Side-chain substitutions in an antibody Fv modelled against a 2Fe-2S ferredoxin-type protein

The binder, an antibody Fv, covers a largely helical surface of a 2Fe-2S ferredoxin-type domain-containing protein from Spirochaetota. This surface mixes hydrophobic and charged side chains and takes in an adjoining loop. All structures and binding effects described here are computed, and none is measured.

Target sequence: MIIDITVNNVLKQVQARSGDRLVDILRDELGLSSLQPDCRCGKCGRCFVFMDSRLVHSCLVPAFKAKGSTIGTYESIAESADAREILFAFEKAQCVPCAFCKTSKVMAVADLLARNPLPGKEEILDQLDMVSCSCSDPATLVDAVGIAAEMRNKRKFNRADK

Starting Fv: VH: EVKLEESGGGLVQPGGSMKLSCVASGITFSENILSWVRQSPEKGLEWVAEIRTKTNNYATHYAASVKGRFTISRDDSKSSVYLQMNNLRPEDTGIYYCTTENLRRAGMNYWGQGTSLTVSS VL: DIVLTQSPASLAVSLGQRATISCRASESRGFSSTIFINWFQQRPGQPPKLLIYATDILQSGVPARFSGSGSGTDFSLNIHPMEEDDTAMYFCQQESAFTRTFGGGTKLEIK

Backbone model:
């Protein structure tokens, strides 16, 4: 069946077959290469997207269920102030994600900070547990998210001063 | 009030050794990355070394020009950072600044007034 | 190490006009090829002072007439309008996970 989805602010029409998952449509038909599904069972986080502003594993979403939805992928998020701040925080804390988990961790942190601008240590670690990757030390992950949260809060509270 | 006070600079002959110290107040020292940055007319500003916090296991990093000759260390109980400089060369001449950066509070960056080192025959 | 090349080495700007200082990195580094640039102001006889961090974020207490921009290997500091107090040396600094390097500096003066 043909479905309408809005991907990174552009309306798309795609063919959804009975075996298709959202990740397959986004990667293979729309060319969104940030999506690199590995586990395909919601464990690795390499297929994260925002679907109607909620972080989901696109490998677990049947393509037909995405009908009428708004999809945000890493390609559009990477240009945001939030993503730049998160990447800077990872560099500063020496918690640089590997190439395979970078997009997943950025997406997970962006989601967390959008929901809770001052997350605690336990909440940070619980959120990042959604990404199956051991390339970063837990203590440095907490530091990185703290830096990103501080930068985001300064931008949100002080933008009127500019 | 944040205050960083460097000491230990002076005149030294090539091949000699010198130890710089920096004492900090007005910050939570254990949360700060400590660095040494030097400045000369010939090379401008040059980052020399850093020592990170307990979270990073006090990891150290050095500029290629000083690696193997300089050793950065810290003593959190004394709110102090040190730079041991061995086998000094004329190109190490300059003003040495102690700098801090809070790991959790981006943009919190402080500099001392510097201490002068001259390596000359 | 990443080499930062600043241009021009010296710049004279009339009061109220725009001053632009460029900083070019020798390569992209890091896992995303993203380089973050800090900008420092140094007045004679003083240590450097942070103006801009993470390429485009204004440090608290720094006037809004300062701004940073850039991506990839090309970055700039903009001052508009130029004021007398802005006469100083300006340095860019790259910040990656394990290295820090400075540009050679730009002397900014009132024309």
């Amino acid at each position: 069946m043909i479905i309408d989805i809005t991907v990174n602010n552009v309306l798309k029409q795609v063919q959804a077959r009975s075996g298709d998952r959202l990740v397959d449509i986004l990667r293979d038909e729309l060319g969104l290469s940030s999506l690199q599904p590995d586990c395909r069972c919601g464990k690795c986080g390499r297929c994260f997207v925002f679907m109607d502003s909620r972080l989901v594993h696109s490998c677990l979403v049947p393509a037909f269920k995405a009908k009428g939805s708004t999809i945000g992928t890493y390609e559009s998020i990477a240009e945001s102030a939030d993503a730049r701040e998160i990447l800077f925080a990872f560099e500063k804390a020496q918690c640089v994600p590997c190439a395979f988990c970078k997009t997943s961790k950025v997406m997970a942190v962006a989601d967390l900070l959008a929901r809770n601008p001052l997350p605690g240590k336990e909440e940070i670690l619980d959120q990042l547990d959604m990404v199956s990757c051991s390339c970063s030390d837990p203590a440095t992950l907490v530091d990185a998210v703290g830096i990103a949260a501080e930068m985001r809060n300064k931008r949100k509270f002080n933008r009127a001063d500019k | 009030e944040v205050k960083l006070e460097e000491s230990g600079g002076g005149l030294v002959q090539p091949g000699g050794s010198m130890k710089l110290s920096c004492v900090a107040s007005g910050i939570t020292f254990s949360e700060n990355i400590l660095s040494w940055v030097r400045q000369s007319p010939e090379k401008g500003l040059e980052w020399v070394a850093e020592i990170r916090t307990k979270t990073n296991n006090y990891a150290t990093h050095y500029a290629a020009s000083v690696k193997g000759r300089f050793t950065i260390s810290r003593d959190d109980s004394k709110s102090s950072v040190y730079l041991q400089m061995n086998n000094l060369r004329p190109e190490d001449t300059g003003i040495y600044y102690c700098t801090t950066e809070n790991l959790r509070r981006a943009g919190m960056n402080y500099w001392g007034q510097g201490t002068s080192l001259t390596v000359s025959s | 190490d990443i080499v930062l090349t600043q241009s021009p080495a010296s710049l004279a700007v009339s009061l109220g006009q725009r001053a632009t200082i460029s900083c070019r990195a020798s390569e992209s580094r890091g896992f995303s090829s993203t380089i973050f640039i800090n900008w420092f102001q140094q007045r004679p006889g003083q240590p450097p002072k942070l103006l801009i961090y993470a390429t485009d974020i204004l440090q608290s207490g720094v006037p809004a007439r300062f701004s940073g921009s850039g991506s990839g290997t090309d970055f700039s500091l903009n001052i508009h309008p130029m004021e007398e107090d802005d006469t100083a040396m300006y340095f860019c600094q790259q910040e990656s996970a394990f290295t820090r390097t400075f540009g050679g500096g730009t002397k900014l003066e009132i024309k």

Numbering is sequential along each chain, rather than following an antibody scheme, and binder residues are marked VH or VL. At the start, VL lies against the target helix bearing Leu87, Phe88, Glu91 and Lys92, and against the loop bearing Gln94, Val96 and Pro97. VH also meets Lys92 and Gln94, and covers a helical stretch from Ala139 to Lys154. Each mutant is built on, and compared with, the best design so far.

Modelling VL Phe36Leu suggests much poorer binding. The original CDR-L1 ring rests on target Leu87, Phe88 and Glu91, whereas the mutant cannot be placed reliably on the target. Leucine is also hydrophobic, so the loss probably reflects a need for the broad, flat face of an aromatic ring. The substitution is dropped.

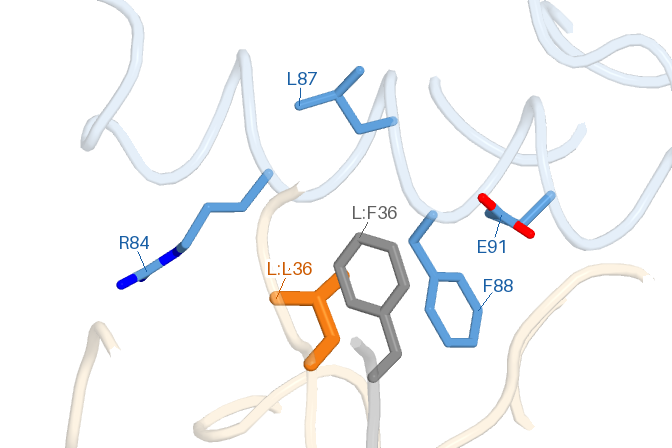
VL Phe36Leu near target Leu87, Phe88 and Glu91, with the old side chain in gray, the new one in orange and target residues in blue. These views use one predicted model apiece and draw its polar contacts as dashes; only those that persist from model to model count as bonds in the text.

The VH Thr55Tyr + VH Glu101Thr + VL Phe31Ile mutant is predicted to bind less well and is not kept. VH Thr55 lies against target Ala139 and Thr140, VH Glu101 forms a salt bridge with target Lys92, and VL Phe31 touches target Leu87, Val96, Pro97 and Lys102. The mutant has no dependable binding mode. Added bulk, lost charge or a missing ring could each be responsible.

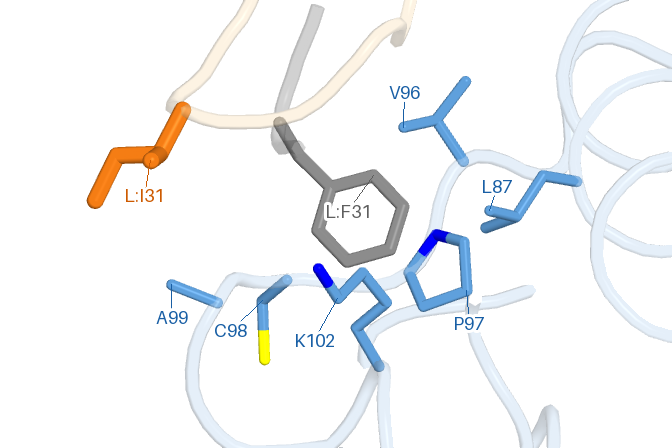
VL Phe31Ile overlaid on the earlier pose, near target Leu87, Val96, Pro97 and Lys102.

Introduced into the starting design, VH Thr55Ile + VL Phe36Leu + VL Tyr53Thr produces a large loss in predicted binding, and its position on the target is uncertain. It alters the VH contact with target Ala139 and Thr140 and removes both the VL rings that lie against target Phe88. Since Phe36Leu is very damaging alone, the result says little about the other substitutions. None is retained.

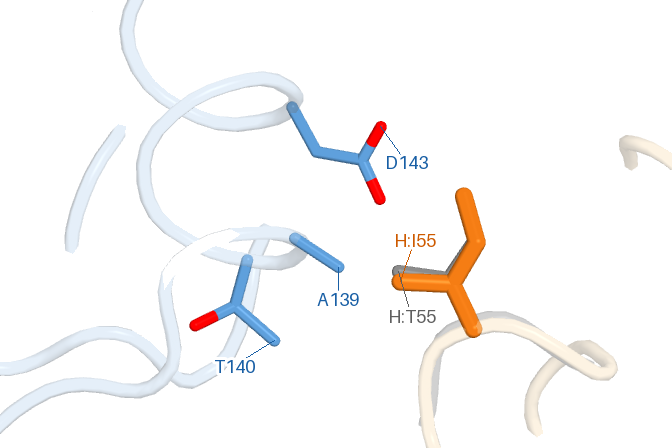
VH Thr55Ile overlaid on the earlier pose, near target Ala139, Thr140 and Asp143.

In the calculations, VL Phe31Trp + VL Thr34Val + VL Glu95Asp strengthens binding greatly. VL Trp31 keeps the contacts of the phenylalanine, extends to target Phe90 and Glu91, and makes a backbone hydrogen bond with Glu91. VL Val34 reaches target Arg84, where threonine had no stable contact, and VL Asp95 preserves the salt bridge to target Lys92. VH Glu50 loses its hydrogen bond to target Gln94. The larger indole plausibly covers the hydrophobic patch more fully, although its share of the gain is not isolated. This mutant becomes the best design so far.

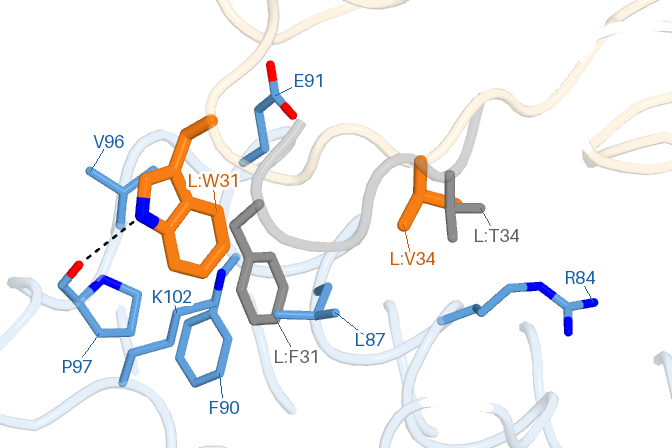
VL Phe31Trp + VL Thr34Val near target Arg84, Leu87, Phe90, Glu91 and Pro97, with the old binder overlaid on the new pose.

VH Arg52Phe + VH Arg104Leu + VL Asp56Ser is expected to impair binding severely and is discarded. VH Arg52 donates a hydrogen bond to the backbone of target Lys92 and lies along Gln94. VH Arg104 pairs with target Asp143, and VL Asp56, which began beside target Arg84, now pairs with Arg159. The replacements cannot form these salt bridges, nor can a phenyl ring donate the hydrogen bond, which may be why no trustworthy complex emerges.

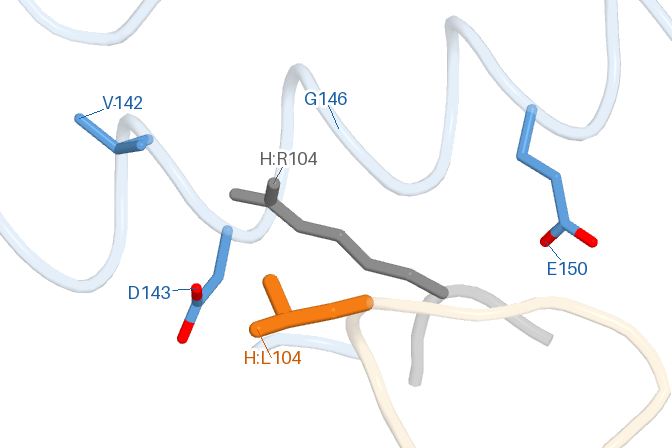
VH Arg104Leu overlaid on the earlier pose, near target Asp143, Gly146 and Glu150.

If VH Arg52Lys is introduced alone, predicted binding weakens sharply and the Fv has no well-defined placement. Lysine keeps the positive charge in CDR-H2, so charge appears insufficient. The reach and flat guanidinium group of arginine probably allow it to bond to the target Lys92 backbone while lying against Gln94. Arginine stays.

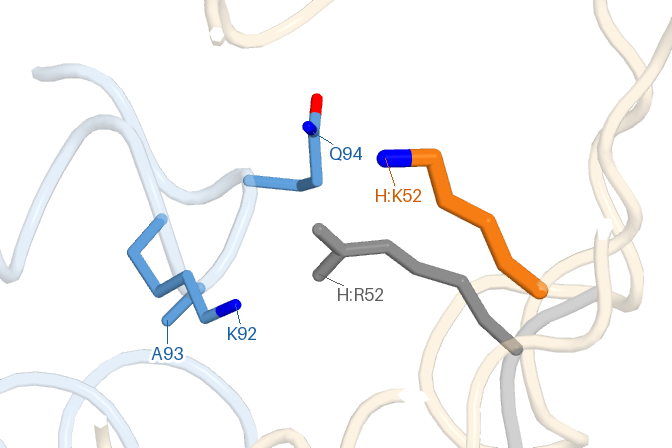
VH Arg52Lys near target Lys92, Ala93 and Gln94.

Evaluating VH Leu103Ile + VH Arg104Asp + VL Trp31Phe suggests far weaker binding, with no reliable model of the complex. The substitutions reshape the CDR-H3 contact with target Ile147, replace the partner of target Asp143 with a like charge, and shrink the ring beside target Phe90. Repulsion is a plausible contributor, but the effects cannot be separated. The mutant is set aside.

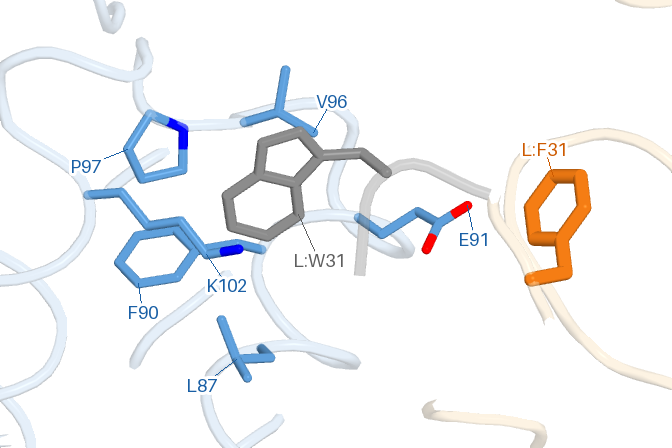
VL Trp31Phe overlaid on the earlier pose, near target Leu87, Phe90, Glu91 and Pro97.

The VL Ser32Met + VL Val34Asp + VL Ser96Asn mutant is judged a poorer binder in the prediction and is not carried forward. VL Ser32 touches target Leu87 and hydrogen-bonds to Glu91, whereas methionine makes a backbone hydrogen bond with target Lys102. VL Asp34 gives up the valine's contact with target Arg84 and only grazes Glu91. VL Asn96 gains a hydrogen bond to Glu91, but the Fv shifts, and VH loses contacts with target Ala93, Gln94 and Thr140. The new interactions apparently fail to offset those lost.

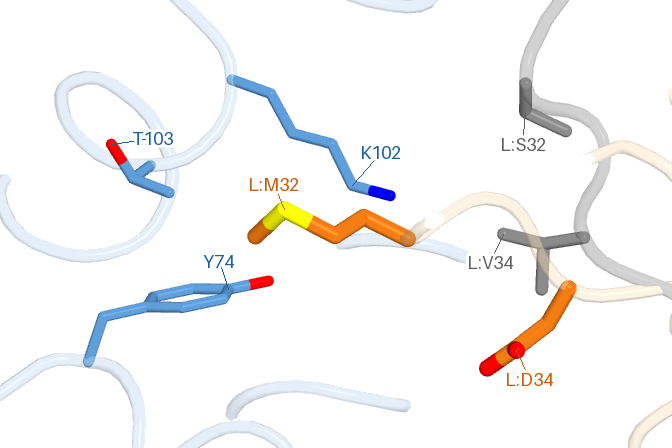
VL Ser32Met + VL Val34Asp near target Tyr74, Lys102 and Thr103, with the old binder overlaid on the new pose.

Placed in the best design so far, VL Ser96Pro produces a gain in predicted binding. Serine at this CDR-L3 position has no lasting contact, while proline sits against target Phe88, Glu91 and Lys92. The neighbouring VL Asp95 also settles against Phe88 and Lys92, although VH His61 and VL Ala97 lose hydrogen bonds to target Gln94. The ring probably supplies nonpolar surface against the helix and may stiffen the binder's loop. The substitution is carried forward.

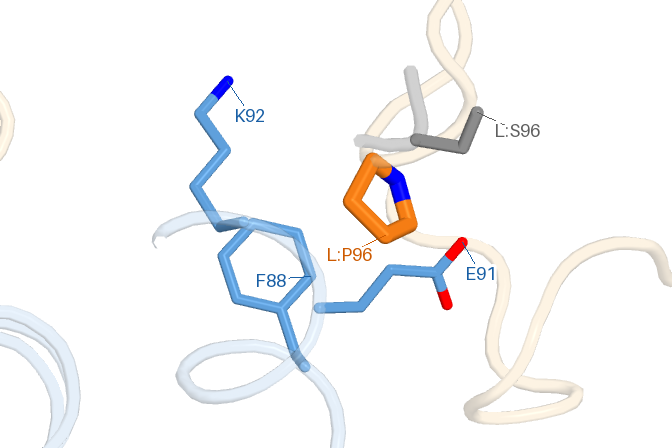
VL Ser96Pro near target Phe88, Glu91 and Lys92.

In the model, VH Arg52His weakens binding greatly and is rejected. Histidine loses the contacts with target Lys92 and Gln94 and only brushes Cys39. The Fv moves, parting VH Leu103 from target Lys92 and Ile147, and VL Ser32 from target Leu87. Together with the lysine result, this suggests that the particular geometry of arginine helps hold the whole Fv in position.

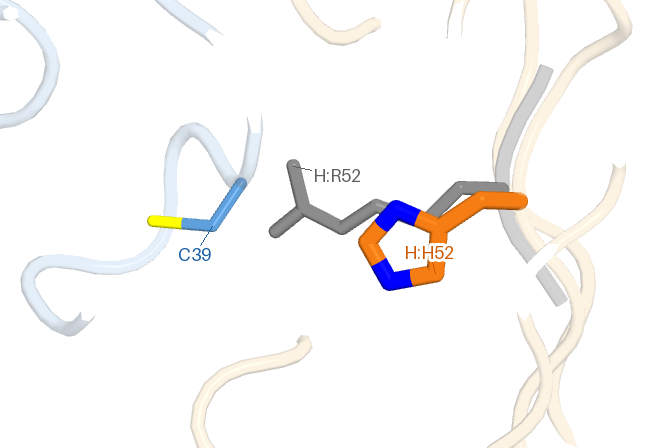
VH Arg52His near target Cys39, with the old binder overlaid on the new pose.

VH Ala106Leu + VL Asp95Glu + VL Arg100Lys is expected to improve binding. In CDR-H3, alanine touches only target Glu150, whereas leucine also reaches Lys92, Ile147 and Met151 and makes a backbone hydrogen bond with Glu150. VL Glu95 restores the starting residue and keeps the salt bridge to Lys92. VL Arg100 held a positive charge close to that target lysine, while its replacement makes no persistent contact. Fuller packing and reduced repulsion may both contribute. All three substitutions enter the best design so far.

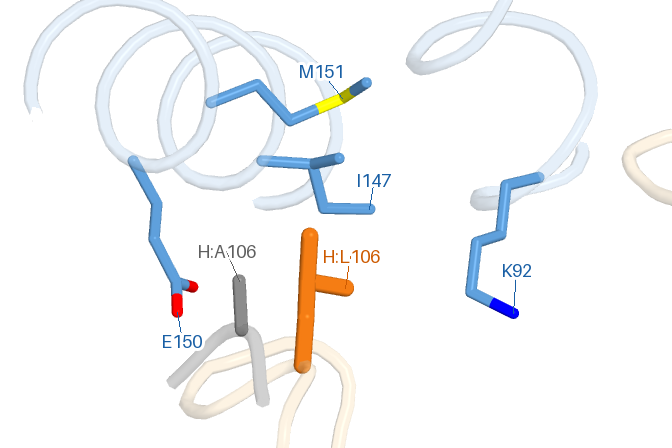
VH Ala106Leu near target Lys92, Ile147, Glu150 and Met151.

If VL Ser32Gly + VL Tyr53Gln + VL Leu58Ile is introduced, computed binding falls steeply. Glycine loses the serine's hydrogen bonds to target Glu91, and the adjacent VL Trp31 loses contact with target Phe90 and Glu91. VL Tyr53 by now only skims target Glu150 and Lys154, and neither Gln53 nor either residue at VL position 58 engages the target consistently. A loosened CDR-L1 is a plausible but untested explanation. The mutant is dropped.

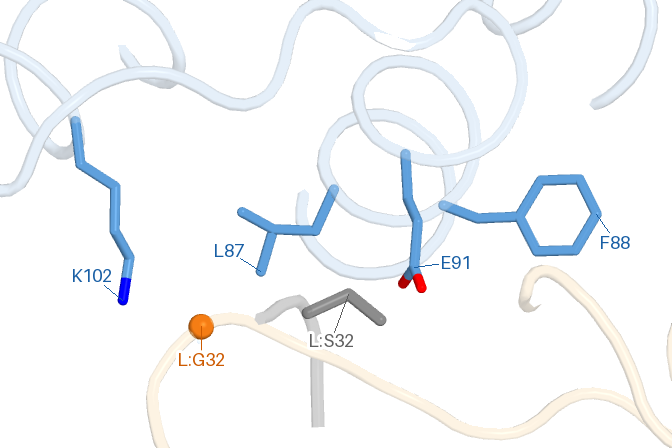
VL Ser32Gly near target Leu87, Phe88, Glu91 and Lys102.

Modelling VL Gly30Pro suggests poorer binding, so glycine is retained. It makes only a marginal contact with target Glu91, and proline has no consistent one. Nearby, VL Ser32 loses its packing against Glu91, and VL Val34 parts from target Phe88. Proline may restrict the CDR-L1 backbone in a way that displaces these neighbours.

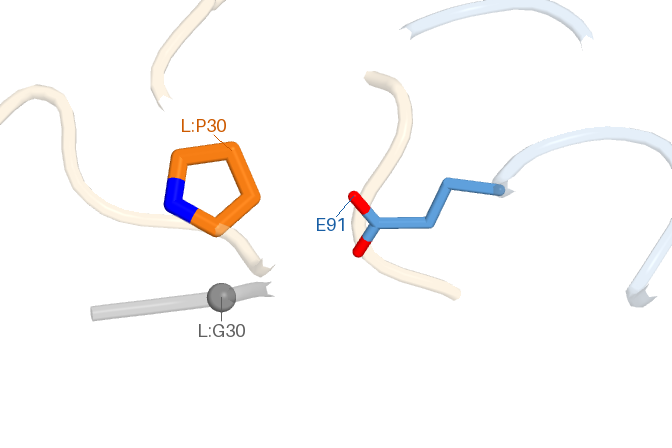
VL Gly30Pro near target Glu91.

The VL Ser32Leu + VL Phe36Tyr + VL Ala54Leu mutant is predicted to bind about as well as the best design so far, and does not replace it. VL Leu32 gives up side-chain hydrogen bonding but keeps the backbone bond with target Glu91 and reaches Pro97. VL Tyr36 holds target Phe88 and Met151 but loses Arg84 and Glu85. VL Leu54 lies against Phe88 and Met151, where alanine scarcely reached Met151, while VH Leu106 leaves target Glu150. The gains and losses seem to balance.

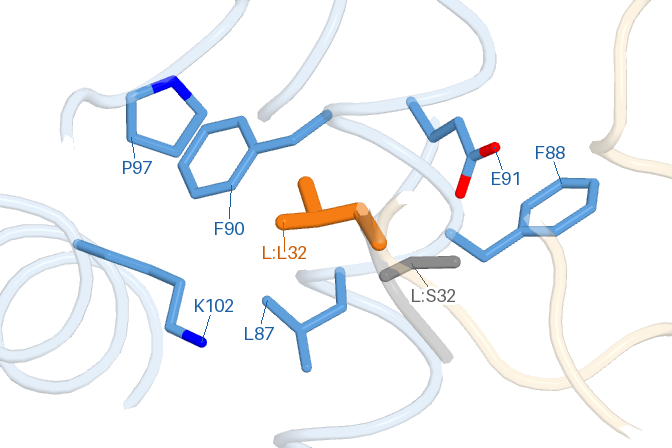
VL Ser32Leu near target Leu87, Glu91 and Pro97.

Added to the best design so far, VH Leu103Glu + VL Phe36Val + VL Glu95Trp produces a large loss in predicted binding and is discarded. The original residues cover target Ala93, Ile147, Phe88 and Met151 and provide a salt bridge to Lys92. The mutant binds in a different pose in the model, with VH Glu103 at target Arg21 and Arg40, while VL Val36 and Trp95 only graze target Leu60 and Arg21, respectively. It apparently no longer complements the original site.

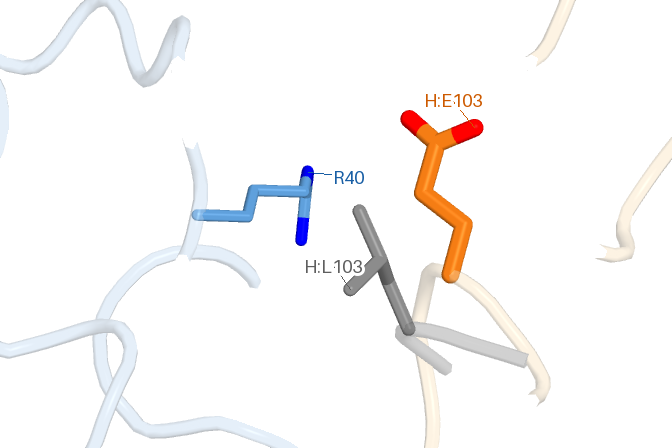
VH Leu103Glu near target Arg40, with the old binder overlaid on the new pose.

In the calculations, VH Leu103Asp + VL Phe36Asp + VL Glu95Phe weakens binding drastically and leaves the complex ill-defined. Carboxylates replace the hydrophobic side chains facing target Ile147 and Phe88, and a phenyl ring replaces an acidic partner of target Lys92. Each change opposes the local chemistry, though their individual costs are unknown. None is kept.

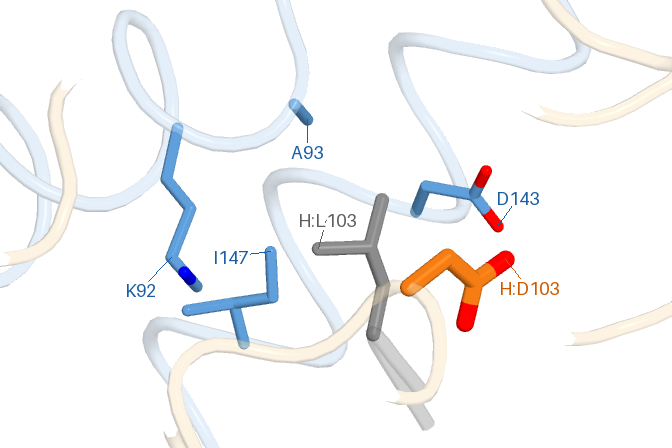
VH Leu103Asp overlaid on the earlier pose, near target Lys92, Ala93, Asp143 and Ile147.

The best design overall carries VH Ala106Leu + VL Phe31Trp + VL Thr34Val + VL Ser96Pro + VL Arg100Lys. It is predicted to bind far better than the starting Fv, and its interface is modelled with confidence.

Final Fv: VH: EVKLEESGGGLVQPGGSMKLSCVASGITFSENILSWVRQSPEKGLEWVAEIRTKTNNYATHYAASVKGRFTISRDDSKSSVYLQMNNLRPEDTGIYYCTTENLRRLGMNYWGQGTSLTVSS VL: DIVLTQSPASLAVSLGQRATISCRASESRGWSSVIFINWFQQRPGQPPKLLIYATDILQSGVPARFSGSGSGTDFSLNIHPMEEDDTAMYFCQQEPAFTKTFGGGTKLEIK

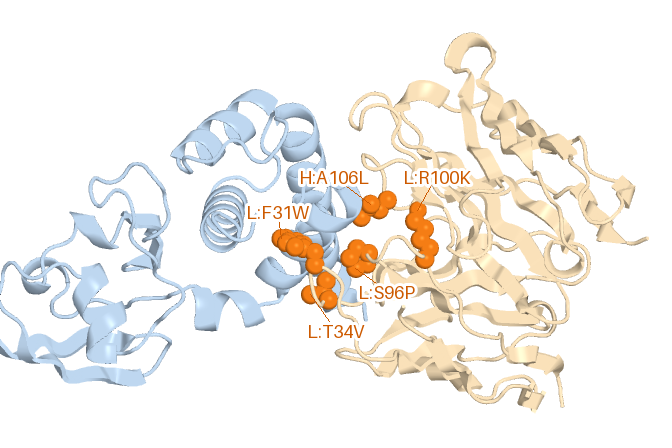
The whole final complex, with the target in pale blue, the binder in pale orange and side chains that differ from the start as orange spheres.

For this target, the predictions favor close nonpolar packing around Leu87, Phe88, Phe90, Ile147 and Met151, combined with polar partners for Glu91 and Lys92. Single substitutions give the clearest support to arginine at VH 52, phenylalanine over leucine at VL 36, proline at VL 96 and glycine over proline at VL 30. Combined substitutions suggest tryptophan at VL 31, valine at VL 34, leucine at VH 103 and 106, and acidic residues at VL 95 and VH 101 facing target Lys92. Serine at VL 32 bonds to target Glu91, although leucine there and tyrosine at VL 36 are tolerated within one combination. The predictions argue against replacing VH Arg52, shrinking the VL aromatic rings at positions 31 and 36, putting carboxylates against the hydrophobic patches, or removing the acidic partners of target Lys92.